Designing a minibinder against RegX3

The target is the bacterial sensory transduction protein RegX3.

Target sequence: MRVLLVAHDESIAEPLVGGLADYGIVAEHVTTGAAALAARPADLVLLDAGLPDLDGLDVRRRTGDTPLIMLTAPGDDAHRILGTALGADDYLPKPVSVRDVVDRMRAVGGRPGRSTATPVRACGPLTIDLGTREVRVHKIPVSLSPKEYDLLALLAEAPGAVVDRRRILQTVWGPEFAGPGRTLDFHVASLRRKLGDPAWIENRRGVGFRLTAPA

Starting binder sequence: SRYERLRREALRLIREARRRARREGDELVLEAMDHIQDLVEYAGRYMSREDAEEFLEIIIKALRILLRMLP

This is the structural model for those sequences.
């Protein structure tokens, strides 16, 4: 497996490249968008949100279907909004650990165990196949990012029950999540868009969110 | 009100980004503007006035970053 790290700061690359090699992951580090466009094809792109302007956008255009994870500074909500709107699949706060990258490679690499007995969660016309991570609304497939899927799957554990914001953040982003306070809100908005009806996700102001089937 | 000014500014920047993207045939940016417009609507429907203003300020910052990248 190959990872392309596009980051201006060379000091984060050496320990990451070395650590990924211990997991059998070949990592190439480039410091500009131009070098990223010339690099060998990768299975995952890690893109520093702090890259100036056009180079980052061109990297995104060129990588197309390749999974892309944004590396963001803590509290940089504007770059997170922009990256998600431009189709980033996930983000990681800097400083980035080898373990975080390996975990994201596993999630993006998509090695679900085949299981004929894997449960399907349902809420009205919405179905979630937990084995394949396939989501359907009215039997039509819906394509979700890894975080959008994890959020939906959590809410679907008990449709109609409010899941509080802290539990959502800890379950979907991890117990050490210290990111911006608006991360959950923008993922809810994106999930509502992809499910085709904002009524799927009810906001219980000051508490959390719940999954309900639209009337 | 401050909320209404921020909402108008965000929508103005979305329109400008769409104009540039249509001129260049940039489907990635056009789709991104659809997503960002949904965030603007989310702020108005689901957040308190103060939270909506904060969120819109972040959205405007994101739009200005993007516009600096567009021809």

All structures here, and all judgments of whether a swap helps, harms or preserves binding, are computed rather than measured.

1. The binder's Tyr42, in helix 2, hydrogen-bonds to the target's Asp185 and rests against Val188, Ala189 and Arg192. If the starting design acquires Tyr42→Glu, which way does binding move? Probably nowhere: the prediction is flat, and the starting design remains the baseline. Glutamate keeps target Ala189 and forms a salt bridge with Arg192, which may offset losing the ring and the binder's backbone hydrogen bonds to target Arg205.

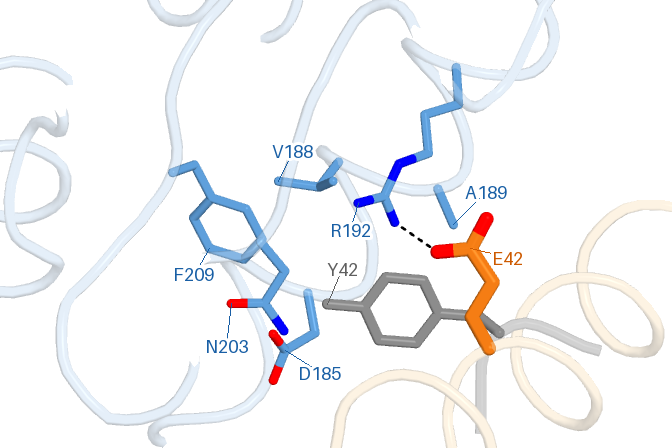
Tyr42→Glu, with the old side chain in gray, the new one in orange, and target residues including Asp185, Ala189 and Arg192 in blue. Dashes in these pictures mark polar contacts in a single prediction; a bond that most other predictions lack is treated as absent in the text.

2. Leu39, in binder helix 2, lies against the target's Ile81 and Phe186. Is Leu39→Gly affinity-enhancing, affinity-reducing or neutral? Affinity-enhancing, as predicted, and it becomes the baseline. Glycine only grazes target Phe186 and Ala189, but binder Ile36 now reaches Phe186, binder Met47 meets target Asp185, and binder Tyr42 switches its hydrogen bond to target Asn203. Removing the side chain may let the neighbors settle into a better fit.

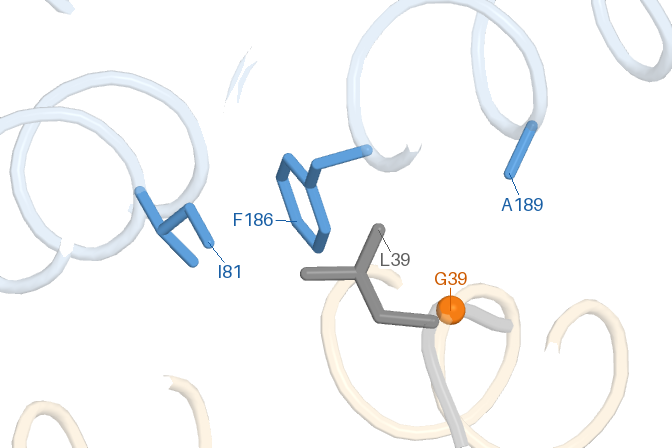
Leu39→Gly beside target Ile81, Phe186 and Ala189.

3. Binder Tyr42 now bonds to the target's Asn203 while touching Val188, Ala189 and Arg192. What is the verdict on Tyr42→Glu in this setting: tighter, looser or the same? About the same in the model, so tyrosine stays. The salt bridge to target Arg192 forms again, apparently a fair exchange for the ring's contacts.

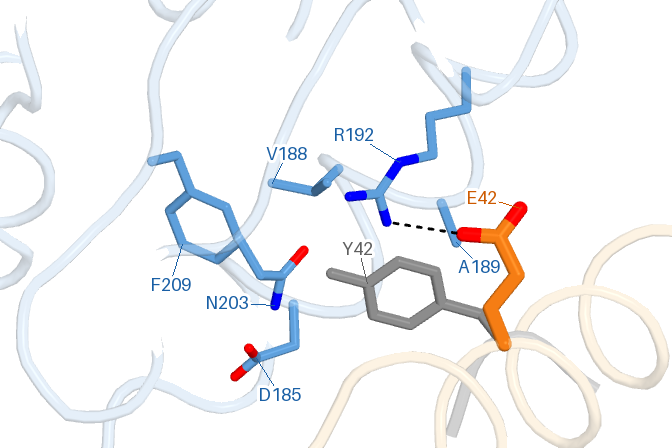
Tyr42→Glu with target Val188, Ala189, Arg192 and Asn203.

4. Met69, at the end of binder helix 3, touches target Leu57. Suppose the baseline takes on Met69→Tyr: where does binding go? It is expected to stay level, and the swap is not kept. Tyrosine lies against target Pro52 and Asp53, while binder Leu66 picks up Leu57, so the contacts seem to be redistributed without a net gain.

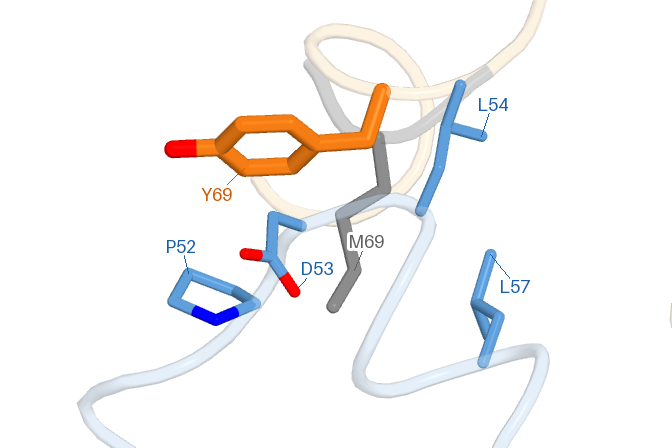
Met69→Tyr near target Pro52, Asp53 and Leu57.

5. Ala32, in binder helix 2, nestles against the target's Ala85 and Leu86. Does Ala32→Arg count as enhancing, reducing or neutral for affinity? Strongly reducing, by prediction, so alanine stays. Arginine hydrogen-bonds to the backbone of target Ala85, but binder Leu28 loses target Leu86 and binder His35 loses Ala85. The long, charged side chain probably props apart a close nonpolar fit.

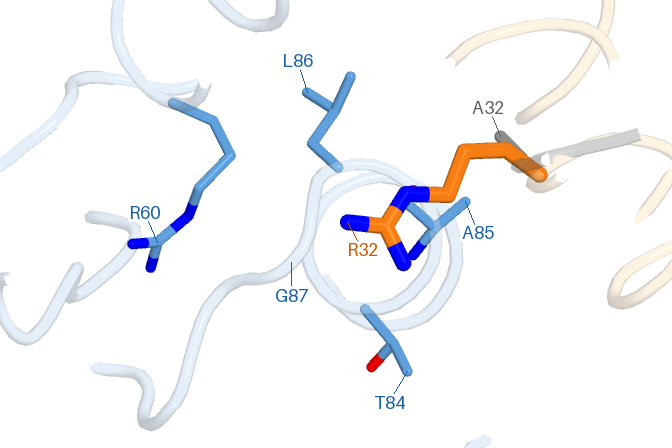
Ala32→Arg with target Thr84, Ala85 and Leu86.

6. Binder Met69 still rests on target Leu57. Does Met69→Arg make binding tighter, looser or the same? The same, as computed, and the baseline holds. Arginine touches target Asp53 without forming a salt bridge, which suggests that this end of the helix has little preference among long side chains.

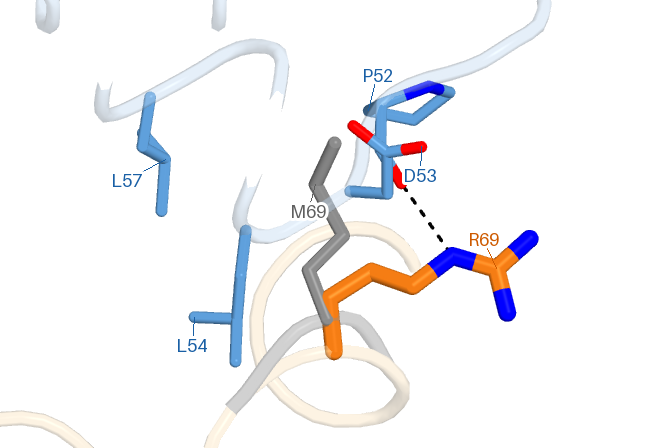
Met69→Arg near target Asp53, Leu54 and Leu57.

7. Leu70, in the binder's tail, only brushes the target's Leu54, Leu57 and Arg61. Which direction would binding take with Leu70→Ile? Neither, the prediction says, so leucine stays. Isoleucine skims target Leu54 and Leu57, and a conservative swap at so slight a contact probably has little to alter.

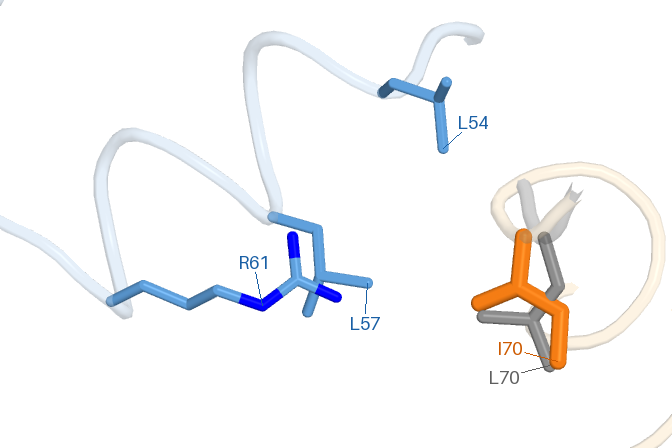
Leu70→Ile near target Leu54, Leu57 and Arg61.

8. Phe55, in binder helix 3, sits among the target's Ile81, Arg182, Asp185 and Phe186. How should Phe55→Ser be classed: affinity-enhancing, affinity-reducing or neutral? Affinity-reducing, by a large predicted margin, and it is dropped. The binder is modelled in a different pose, with serine faintly touching target Ile140 and Pro141. A small polar group likely cannot supply the nonpolar bulk that anchors the original arrangement.

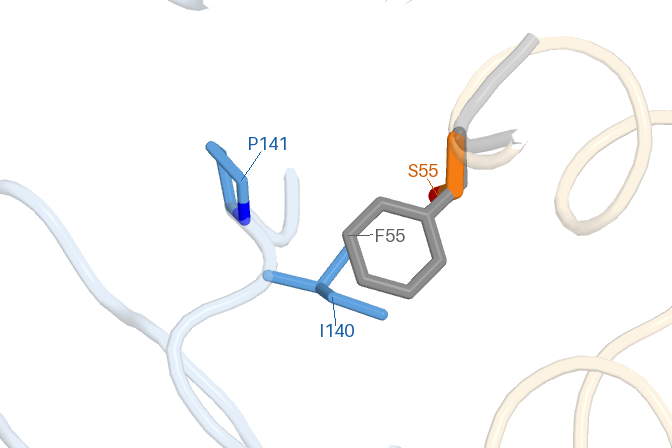
Phe55→Ser, with the old binder laid onto the new pose, near target Ile140 and Pro141.

9. His35, in binder helix 2, touches the target's Thr84, Ala85 and Phe186 and hydrogen-bonds to Ser190. Tighter, looser or the same with His35→Pro? Predicted binding is much the same, and histidine stays. Proline keeps target Ala85 and Phe186 but gives up the hydrogen bond. It usually strains a helix, and the contacts do not explain why it is tolerated here.

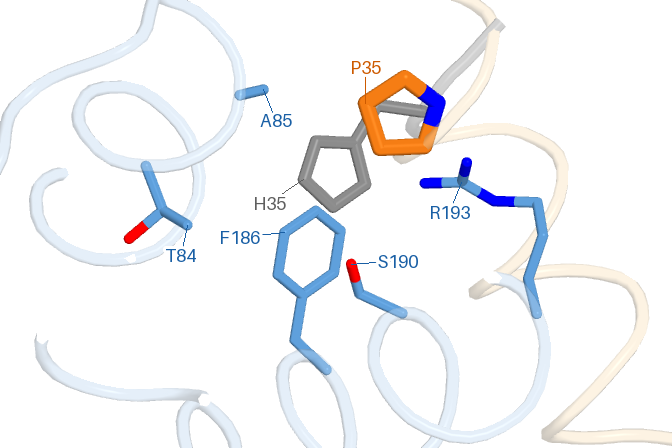
His35→Pro with target Thr84, Ala85, Phe186 and Ser190.

10. Ala62, in binder helix 3, lies against target Ala78. If the baseline gains Ala62→Lys, how does binding shift? Sharply downward, by prediction, so alanine is retained. The variant cannot be placed reliably on the target, leaving its contacts unknown. A plausible cause is that a long, charged side chain has no room where a methyl group meets the target's helix.

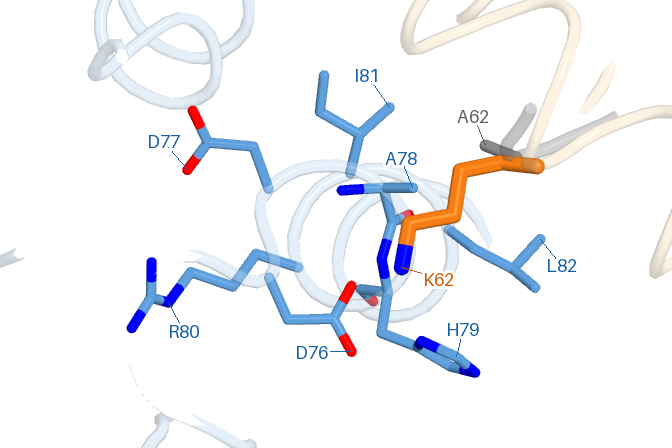
Ala62→Lys, laid onto the earlier design's pose, with target Ala78, Ile81 and Leu82.

11. Binder Phe55 spans the target's Ile81, Arg182, Asp185 and Phe186. Would Phe55→Leu enhance affinity, reduce it or be neutral? Neutral in the model, and the baseline is unchanged. Leucine keeps only target Arg182, so the contacts alone do not account for the result. Taken with the serine in step 8, it suggests that hydrophobic bulk matters more than an aromatic ring.

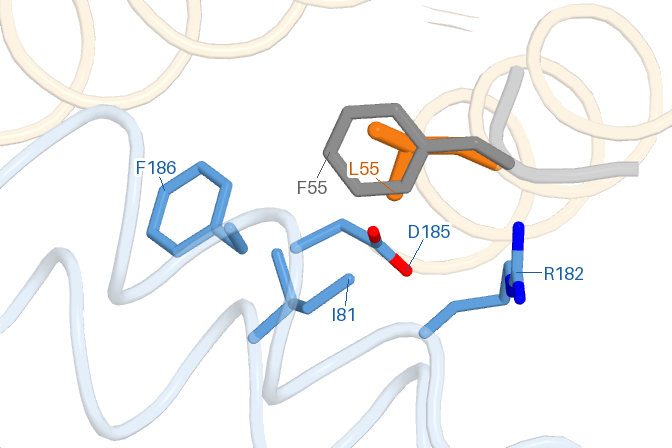
Phe55→Leu among target Ile81, Arg182, Asp185 and Phe186.

12. Leu28, early in binder helix 2, leans on the target's Arg60, Arg61 and Leu86. What is the call on Leu28→Asp: tighter, looser or the same? The same, as predicted, and leucine stays. Aspartate makes only glancing contact with target Arg61 and Leu86. Its negative charge near the target's arginines may make up for the lost packing.

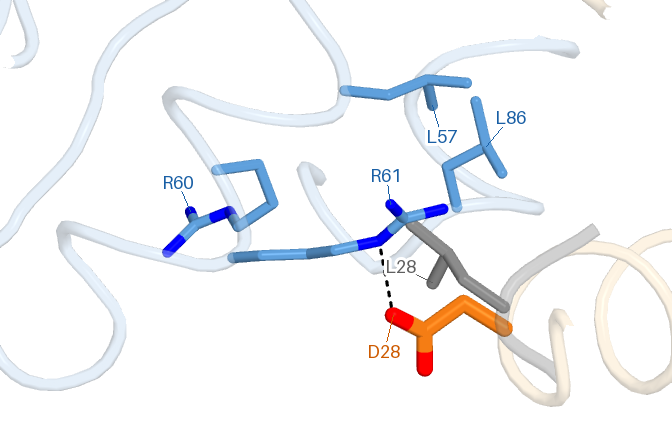
Leu28→Asp beside target Arg60, Arg61 and Leu86.

13. Glu54, in binder helix 3, forms a salt bridge with target Arg182. Were the baseline to carry Glu54→Trp, which way would binding move? Downward, the model predicts, so glutamate stays. Tryptophan lies against Arg182 but cannot pair with its charge, and binder Tyr42 and Tyr46 lose hydrogen bonds to target Asn203 and Arg192, respectively. The added surface probably fails to repay these polar losses.

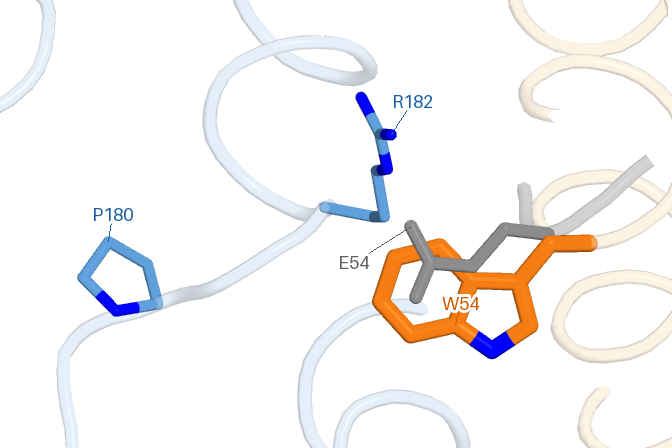
Glu54→Trp with target Pro180 and Arg182.

14. Binder Ala32 fits against the target's Ala85 and Leu86. Is Ala32→Phe an enhancing, reducing or neutral swap? It reduces predicted affinity and is set aside. The ring reaches target Ile81, Leu82 and Ala85, but binder Leu28 loses Leu86, and binder His35 and Ile36 lose Ala85. Since arginine disturbs much the same contacts, size is the likely problem.

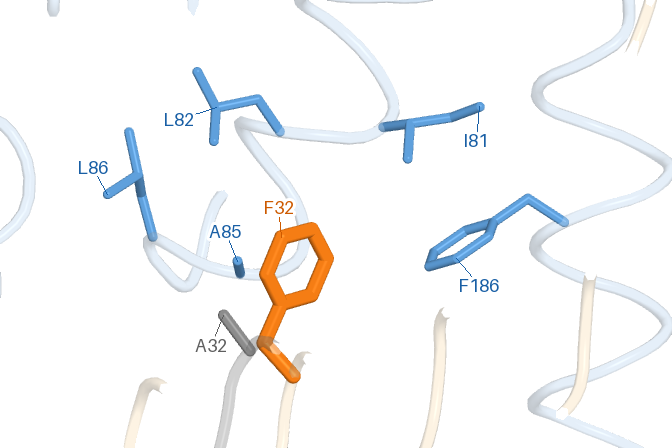
Ala32→Phe among target Ile81, Leu82, Ala85 and Leu86.

15. Tyr46, at the end of binder helix 2, touches and hydrogen-bonds to target Arg192 and has a backbone hydrogen bond with target Asn203. Is binding tighter, looser or the same after Tyr46→Arg? The same, by computation, so tyrosine stays. Arginine still touches Arg192, bringing like charges together, but an added backbone bond with target Arg205 may balance the repulsion.

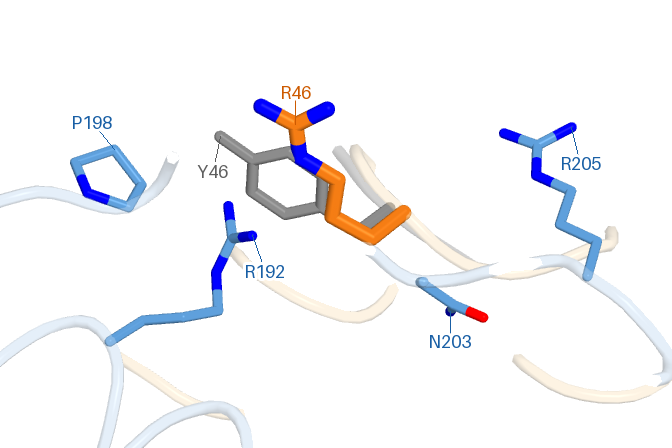
Tyr46→Arg with target Arg192, Asn203 and Arg205.

16. Lys61, in binder helix 3, rests against target Ala78. Where would Lys61→Arg send binding? Probably nowhere: the predicted result is level, and lysine stays. Arginine keeps the positive charge and scarcely reaches Ala78, suggesting that this contact contributes little.

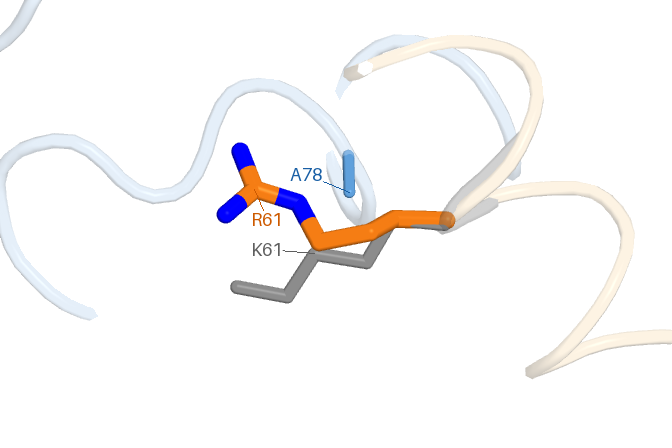
Lys61→Arg beside target Ala78.

17. Ile36, in binder helix 2, contacts the target's Ala85 and Phe186. Which class fits Ile36→Met: affinity-enhancing, affinity-reducing or neutral? Affinity-enhancing in the prediction, and it joins Gly39 in the baseline. Methionine keeps target Phe186 and trades Ala85 for Ile81 and Leu82. Its longer, unbranched chain probably reaches further into this hydrophobic patch, perhaps using room left by the removal of binder Leu39.

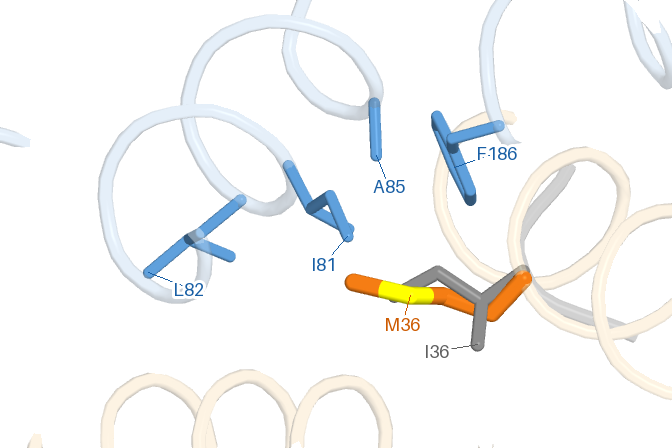
Ile36→Met among target Ile81, Leu82, Ala85 and Phe186.

18. In this baseline, binder His35 touches the target's Ala85 and Phe186 and hydrogen-bonds to Arg193. What verdict does His35→Arg earn: tighter, looser or the same? The same, as modelled, so histidine stays. Arginine keeps both packing partners and bonds to the backbone of target Ala85 instead, apparently an even trade.

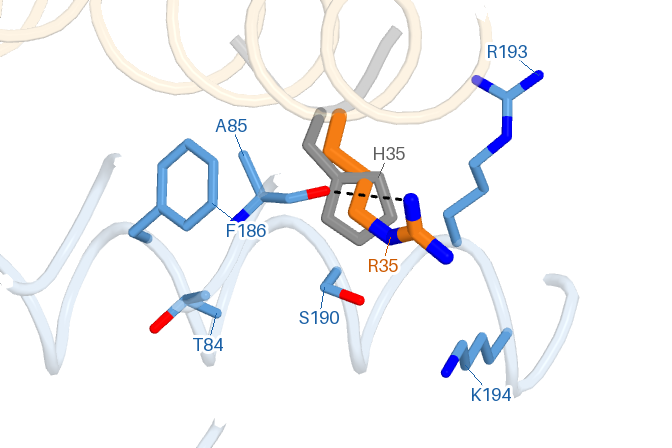
His35→Arg with target Ala85, Phe186 and Arg193.

The best design overall carries Leu39→Gly/Ile36→Met and is predicted to bind far better than the starting design, with a confidently modelled interface.

Final binder sequence: SRYERLRREALRLIREARRRARREGDELVLEAMDHMQDGVEYAGRYMSREDAEEFLEIIIKALRILLRMLP

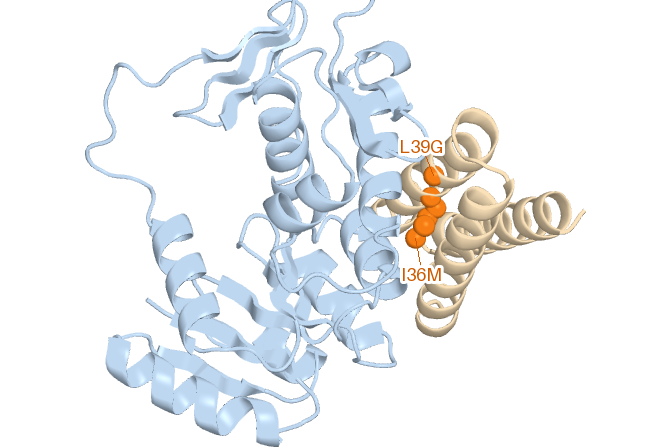
The whole final complex, with the target in pale blue, the binder in pale orange and the changes Leu39→Gly/Ile36→Met as orange spheres.

What does RegX3 want from a binder? The predictions favor a close nonpolar fit of binder helices 2 and 3 over the target's Ala78, Ile81, Leu82, Ala85 and Phe186. On the binder, that means glycine rather than leucine at 39, a flexible methionine at 36 (tried only alongside Gly39), and a sizeable hydrophobic residue at 55, either phenylalanine or leucine. Alanine is favored at 32 and 62, where there seems to be little spare room.

Around this core, the favored design meets the target's arginines with acids. Binder Glu54 pairs with target Arg182 and appears worth keeping. Binder Asp26 and Asp38 pair with target Arg61 and Arg193, though no step tests them. Binder positions 28, 35, 42, 46, 61, 69 and 70 accept the swaps tried without a clear predicted gain or loss.

The predictions argue against bulk at binder position 32, lysine at 62, a small polar residue at 55, and trading the acid at 54 for a large ring. They also favor judging a swap by the whole interface, since a side chain can gain contacts while its neighbors lose theirs, or give up its own while the overall fit improves.